The target is a bacterial BMC domain-containing protein.

Target sequence: MSSEAIGLIETKGLVAQIEASDAMLKAANVTLVDQIQIGGAFITTVIQGDIGSVRAAVDAGAAAASQIGELVGAHVIARPSEGLMANFI

Starting nanobody (both chains numbered sequentially, with no antibody scheme): QVQLVESGGGLVQAGGSLRLSCAASGYTGIILAMGWYRQAPGKERELVAGINLQLGSTYYADSVKGRFTISRDNAKNTVYLQMNSLKPEDTAVYYCAAALIGLGGKEYWGQGTQVTVSS

This is the structural model for those sequences.
């Protein structure tokens, strides 16, 4: 789907990532598509869905992770597989 | 086919510096992270430094913190490891690794480049 967005949340530690992932999935209709660990304790969860859902989920997940002090970063990629869109204005 | 090509290894005296490069090619999609691992004879492969290419965060093993710096070019297809104040303990084969989004955490590896630090 050309309009699907990707959300990224990186935390230090598994506990923060579980809390963030739970919050993301409860906040909006998004799909968890990947979870990638870097540097032992640093975990990035990747979600996908429409842009509004992804933004809502990332906001909720970042808030959850930040409350326990383990949020490293969060980002939304609105059109990660951007090719030439046939419906250009 | 994803290819990671390391360069910059060699022989250097203790206290010296080397800069490793890793160029990624042949991939589709988005690289989430790249990093450098090393393996000395008789030891397990260990993470030396990593960078999240989407968020910019960096990670270092305690043994290299303050001496090594990982960086990337603006095109996000090449990463560097600047290794300063090298010690004999840094002698190892250094491997570049990359993880792409959507592949279940699968890492791709380069062939490795030898770094030898003599006293």

All the structures here, and every call on whether a change helped or hurt binding, came from computation rather than measurement.

## Variant 1: L55F

With L55F in place, predicted binding was weaker than for the baseline, at this point the starting nanobody. In CDR2, L55 had rested against the target's E10, G73, A74 and H75. The phenylalanine version could not be placed reliably, so I can only infer that this patch suits leucine better than a rigid ring.

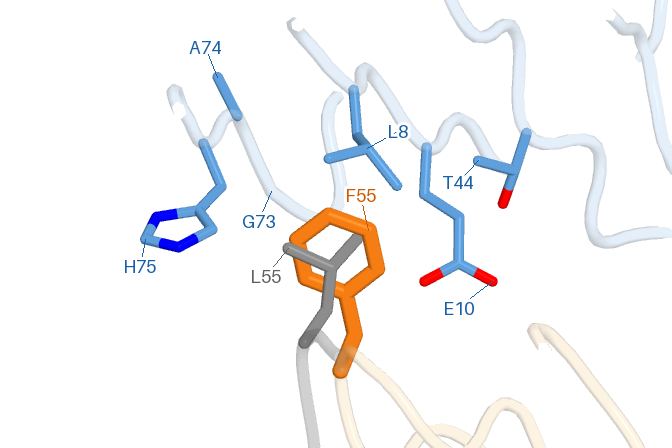
L55F near target L8, E10, T44 and G73 to H75, with the old side chain in gray, the new one in orange and target residues in blue. Each close-up shows one of several predicted models, with close polar atoms joined by dashes; some don't hold up in repeat predictions, and the text doesn't count them.

## Variant 2: I30P

The short version for I30P: likely worse binding. I30, in CDR1, had made a nonpolar contact with the target's P80, and the variant had no dependable bound model. Proline shortens the side chain and restricts the backbone, and either could have been responsible.

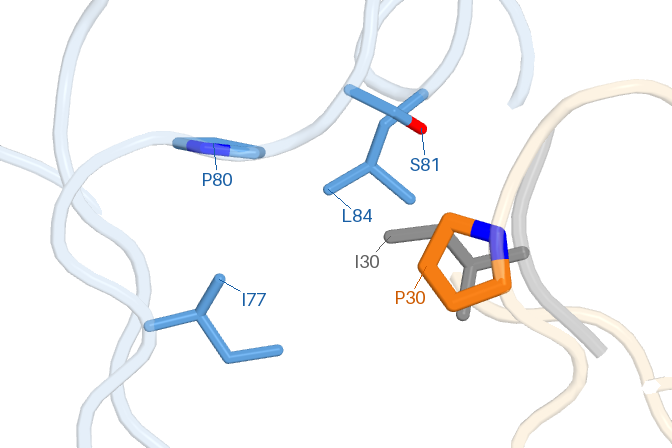
I30P with target I77, P80, S81 and L84.

## Variant 3: L100D

The predicted effect of L100D on binding, judged against the baseline, was a reduction. L100, in CDR3, had only grazed the target's D34 and I36. The variant's placement was uncertain, but a negative charge would plausibly be unwelcome near an aspartate and a hydrophobic side chain.

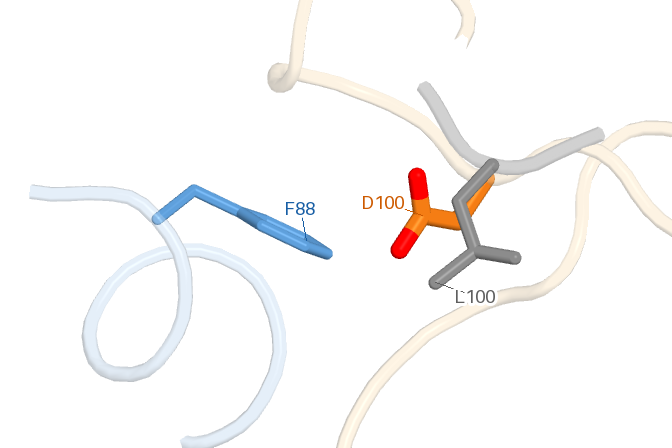
L100D with target F88.

## Variant 4: Y59M

With Y59M, the nanobody was expected to bind more weakly than the baseline. Y59, in CDR2, had hydrogen bonded to the target's E10 and leaned on I38 and F42. Methionine has neither the hydroxyl nor the ring, but without a trustworthy model of the complex I couldn't say whether either loss was the cause.

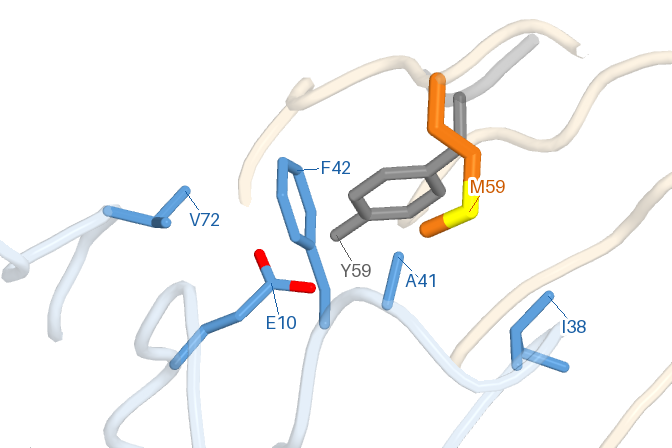
Y59M with target E10, I38, A41, F42 and V72.

## Variant 5: Y59S

For Y59S, the short answer was likely no change in binding. Serine gave up the tyrosine's contacts with target E10, I38 and F42 and merely brushed A41. Those contacts were apparently dispensable, so their loss alone would not explain the methionine result. Y59 stayed in the baseline.

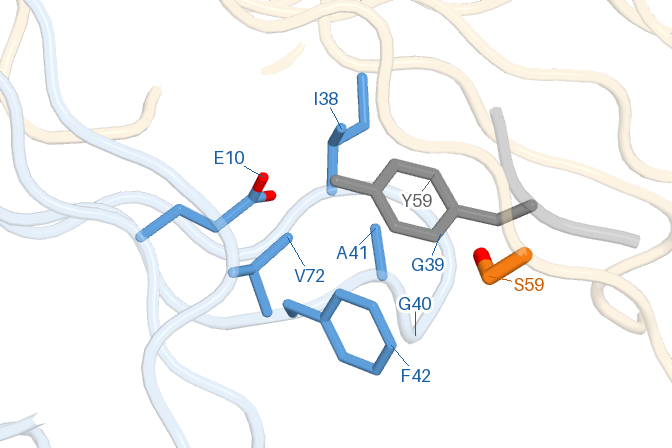
Y59S with target E10, I38 to F42 and V72.

## Variant 6: G104Y

The computed effect of G104Y on binding was neutral, and the baseline stood. G104, in CDR3, had hydrogen bonded to the target's D34 through its backbone, and tyrosine did the same. A main-chain bond can survive a much larger side chain, provided the loop holds its shape.

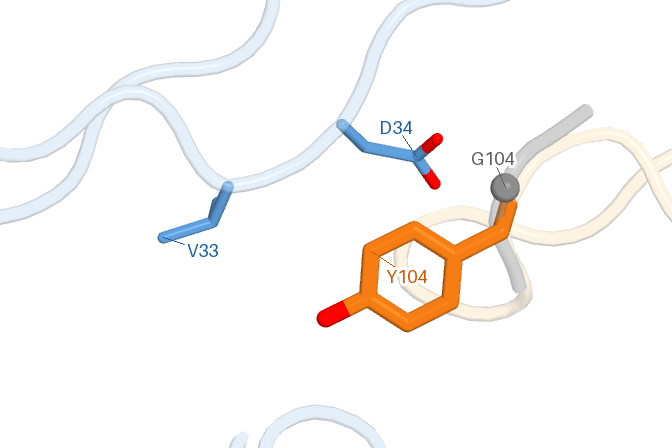
G104Y with target V33 and D34.

## Variant 7: Q54I

With Q54I in place, modelled binding was stronger than for the baseline. This CDR2 position lay against L8, on a target strand, both before and after. The gain probably came from a better chemical match, with a fully nonpolar side chain replacing a polar amide next to leucine. Q54I became part of the baseline.

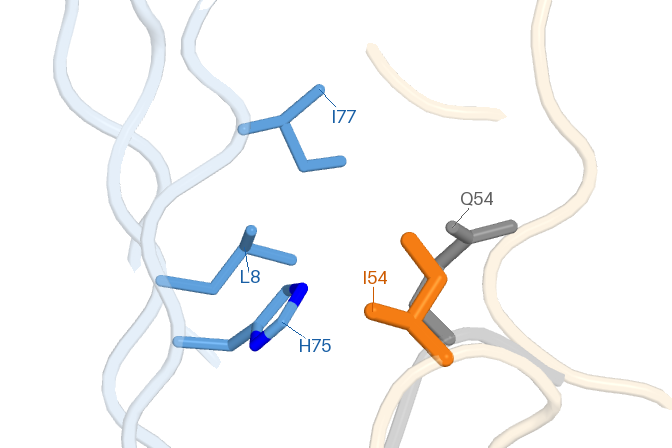
Q54I with target L8, H75 and I77.

## Variant 8: G102A

In brief, G102A likely made binding worse. Alanine kept this CDR3 position's backbone hydrogen bond to the target's D34, and the nanobody's G105 gained one to the same residue. Over in CDR2, however, Y59 lost its bond to target E10. Since Y59S had shed that bond harmlessly, the contacts don't clearly explain the drop.

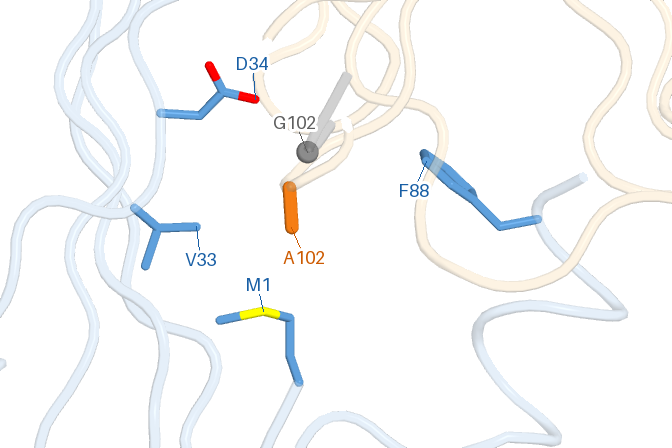
G102A with target M1, V33, D34 and F88.

## Variant 9: S57A

Judged against the baseline, S57A reduced predicted binding. S57, in CDR2, had hydrogen bonded to the target's E10, whereas alanine made only glancing contact with E10 and V72. The change removes just a hydroxyl, which suggests that this donor to the glutamate was worth having.

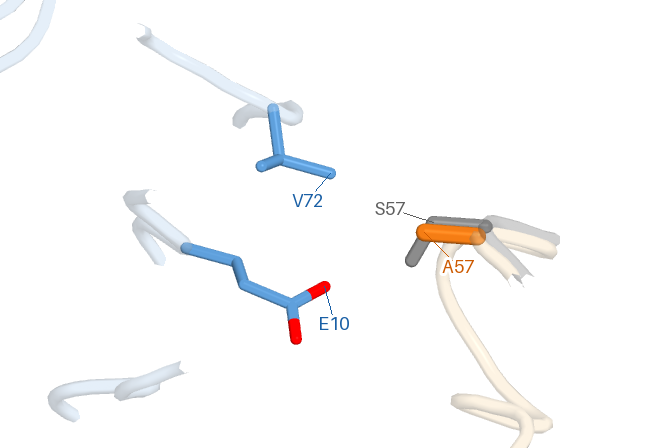
S57A with target E10 and V72.

## Variant 10: I101T

With I101T, predicted binding was far weaker than for the baseline. I101, in CDR3, had nestled against the target's V46, on a strand, and L84, in a helix. No convincing complex emerged for the variant. Threonine is branched like isoleucine but smaller and polar, so the site probably needs hydrophobic bulk.

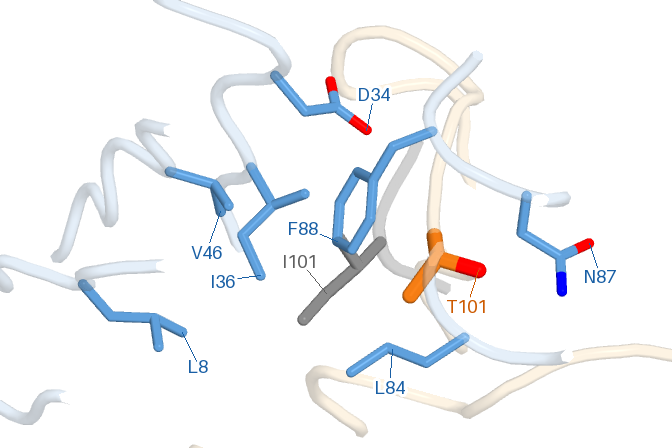
I101T with target L8, D34, I36, V46, L84, N87 and F88.

## Variant 11: G104N

The short version for G104N: likely no change in binding. Like glycine and tyrosine, asparagine held the backbone hydrogen bond to the target's D34. Its amide added no evident contact, and the baseline kept its glycine.

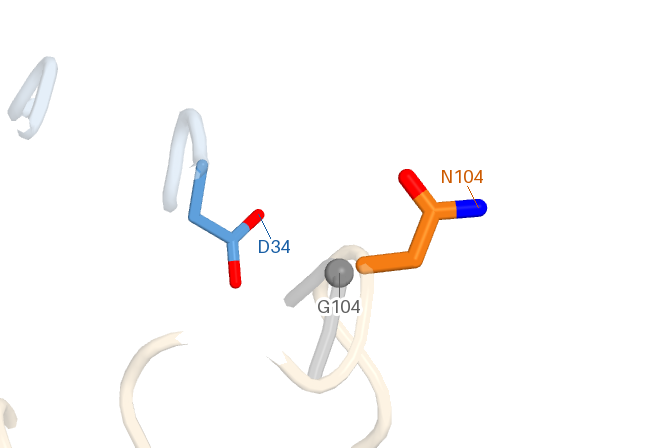
G104N with target D34.

## Variant 12: G105F

The expected effect of G105F on binding was a large reduction. G105, in CDR3, had skimmed the target strand at D34, Q35 and I36, and the variant's binding position was unresolved. A ring may not fit so near that strand, or the loop may need glycine's flexibility.

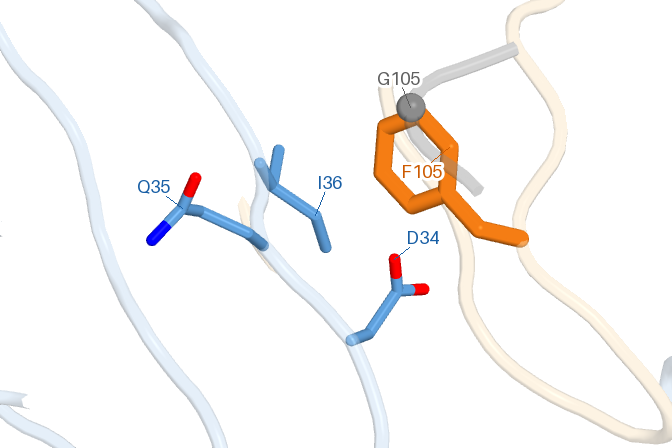
G105F laid onto the earlier design's pose, with target D34, Q35 and I36.

## Variant 13: I54H

With I54H in place, computed binding fell below the baseline. Histidine still met the target's L8, but the nanobody's Y59 traded its contacts with target E10, I38 and F42 for one with A41. Isoleucine had now outperformed both glutamine and histidine, consistent with L8 favoring a nonpolar partner.

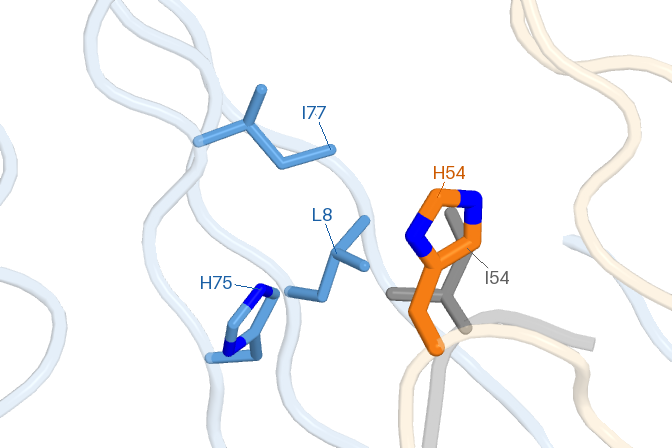
I54H with target L8, H75 and I77.

## Variant 14: L55W

For L55W, the verdict was likely worse binding. In this baseline, leucine touched the target's E10, G73 and A74. Tryptophan kept those, reached L8 and H75, and hydrogen bonded to E10, but the nanobody's I54 lost its own contact with L8. The ring may have crowded out a useful neighbor. As with phenylalanine, extra bulk here did not pay.

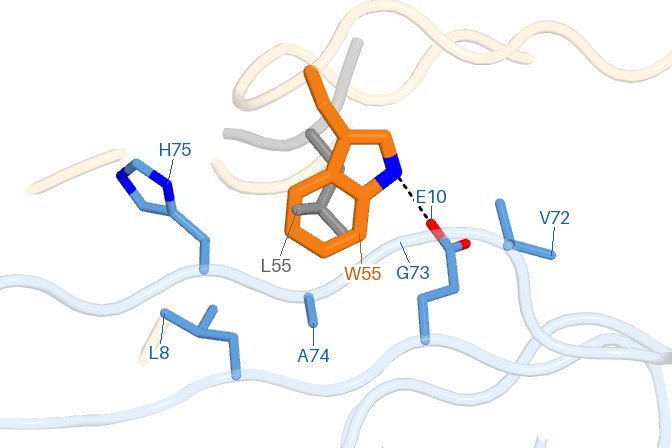
L55W with target L8, E10 and V72 to H75.

## Variant 15: L32H

Against the baseline, L32H brought a large reduction in predicted binding. L32, in CDR1, had sat against the target's I36 and T44. The histidine version could not be positioned with any certainty. A flat, polar ring was presumably a poor substitute for leucine on this largely nonpolar surface.

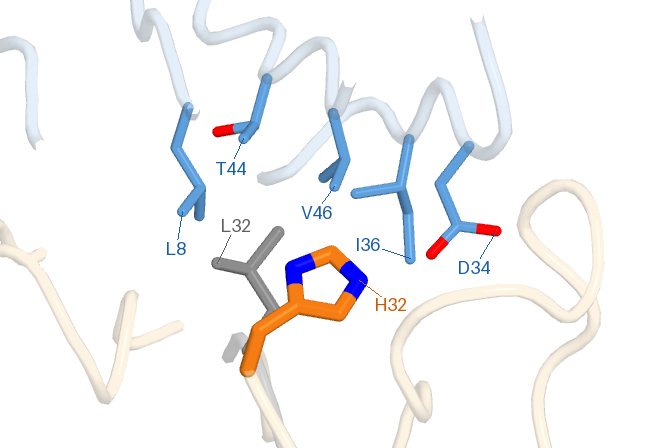
L32H with target L8, D34, I36, T44 and V46.

## Variant 16: G104I

With G104I, binding was predicted to be weaker than for the baseline. The model was too uncertain to show whether the backbone bond to target D34 survived. Tyrosine had been tolerated, so size alone seems an unlikely cause. Unlike tyrosine or asparagine, isoleucine branches right beside the backbone, which may disfavor the shape this loop needs.

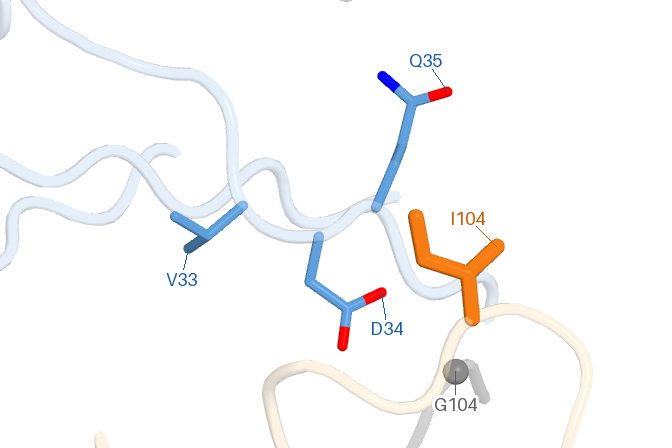
G104I with target V33, D34 and Q35.

## Variant 17: I101F

The short version for I101F: likely better binding. Where isoleucine had touched the target's V46 and L84, phenylalanine lay across I6, V33, V46 and Q48. Together with the threonine result, this suggests that the mostly nonpolar patch rewards a large hydrophobic group.

The nanobody also shifted on the target. Its G104 gained a main-chain hydrogen bond with target V33, and its E107 came against I38. Meanwhile its L32 left target T44, its Y59 left I38, and its N52 lost a hydrogen bond to E10. The gain may therefore reflect the new seating as well as the ring. I101F joined Q54I in the baseline.

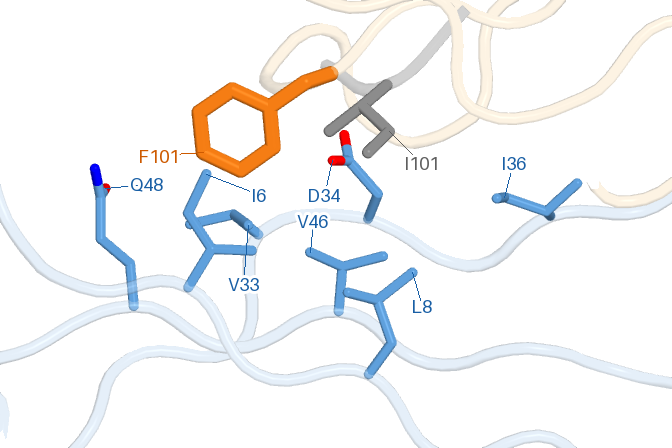
I101F with target I6, L8, V33, D34, I36, V46 and Q48.

## Variant 18: Y59G

The predicted effect of Y59G on binding was a large improvement. In the shifted baseline, tyrosine had only the target's G39 to lean on, and glycine made just light contact with I38, G39, G40 and F42. Around it, though, the nanobody's G50 and framework Y60 formed backbone-to-backbone hydrogen bonds with target I38 and G40, respectively, and its N52 regained the bond to E10. The nanobody's L32 lost contact with target I36, and its A33 and E107 with I38.

My reading is that removing the side chain let the two backbones meet. That would fit bulky methionine doing poorly and small serine breaking even, although both were tested on an earlier baseline. Y59G was kept.

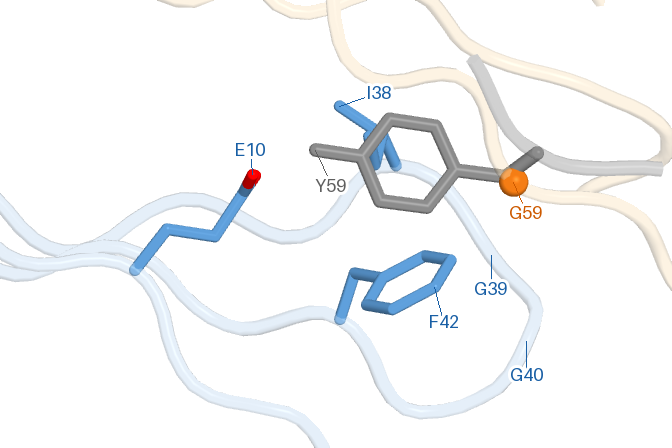
Y59G with target E10, I38, G39, G40 and F42.

## The resulting design and what the target wants

The best design carried Q54I, Y59G and I101F. It was predicted to bind far better than the starting nanobody, with a confidently modelled interface.

Final sequence: QVQLVESGGGLVQAGGSLRLSCAASGYTGIILAMGWYRQAPGKERELVAGINLILGSTGYADSVKGRFTISRDNAKNTVYLQMNSLKPEDTAVYYCAAALFGLGGKEYWGQGTQVTVSS

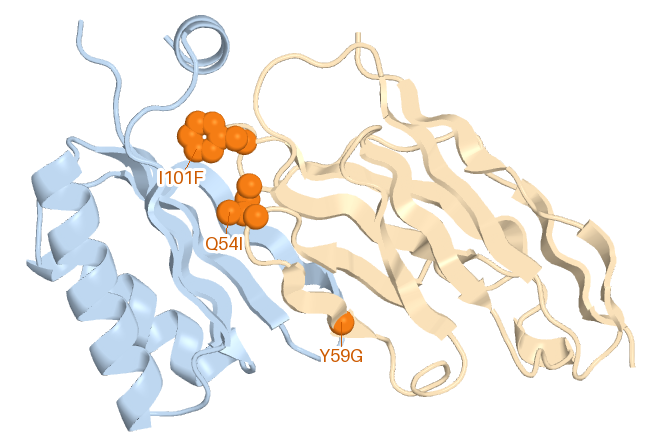
The whole final complex, with the target in pale blue, the nanobody in pale orange and side chains that differ from the start as orange spheres.

The predictions favored hydrophobic side chains matched to each site. That meant an aromatic ring at nanobody position 101 for the target's I6, V33, V46 and Q48, isoleucine at 54 for L8, and leucine at 55 beside E10 and G73. The nanobody's L32 and I30 were also better left alone than swapped for histidine and proline, respectively, though they ended up against new target partners, D34 and L84.

The target's acidic residues were met by hydrogen bonds. E10 took them from the nanobody's S57 and N52, the latter also bonding to T44, while D34 took them from the CDR3 backbone at 102 to 105. Backbone pairing with target V33, I38 and G40 rounded out the interface, with glycine favored at nanobody position 59 and framework L47 against target I38 and G39. The nanobody's K65 ended up near the target's K12, a possible repulsion that went untested.

On the nanobody, the predictions argued against polar replacements at 32, 54 and 101, a negative charge at 100, aromatic rings at 55 and losing the hydroxyl at 57. Among the CDR3 glycines, 104 accepted tyrosine or asparagine but not isoleucine, while 102 and 105 were favored as glycine over the alanine and phenylalanine tried there.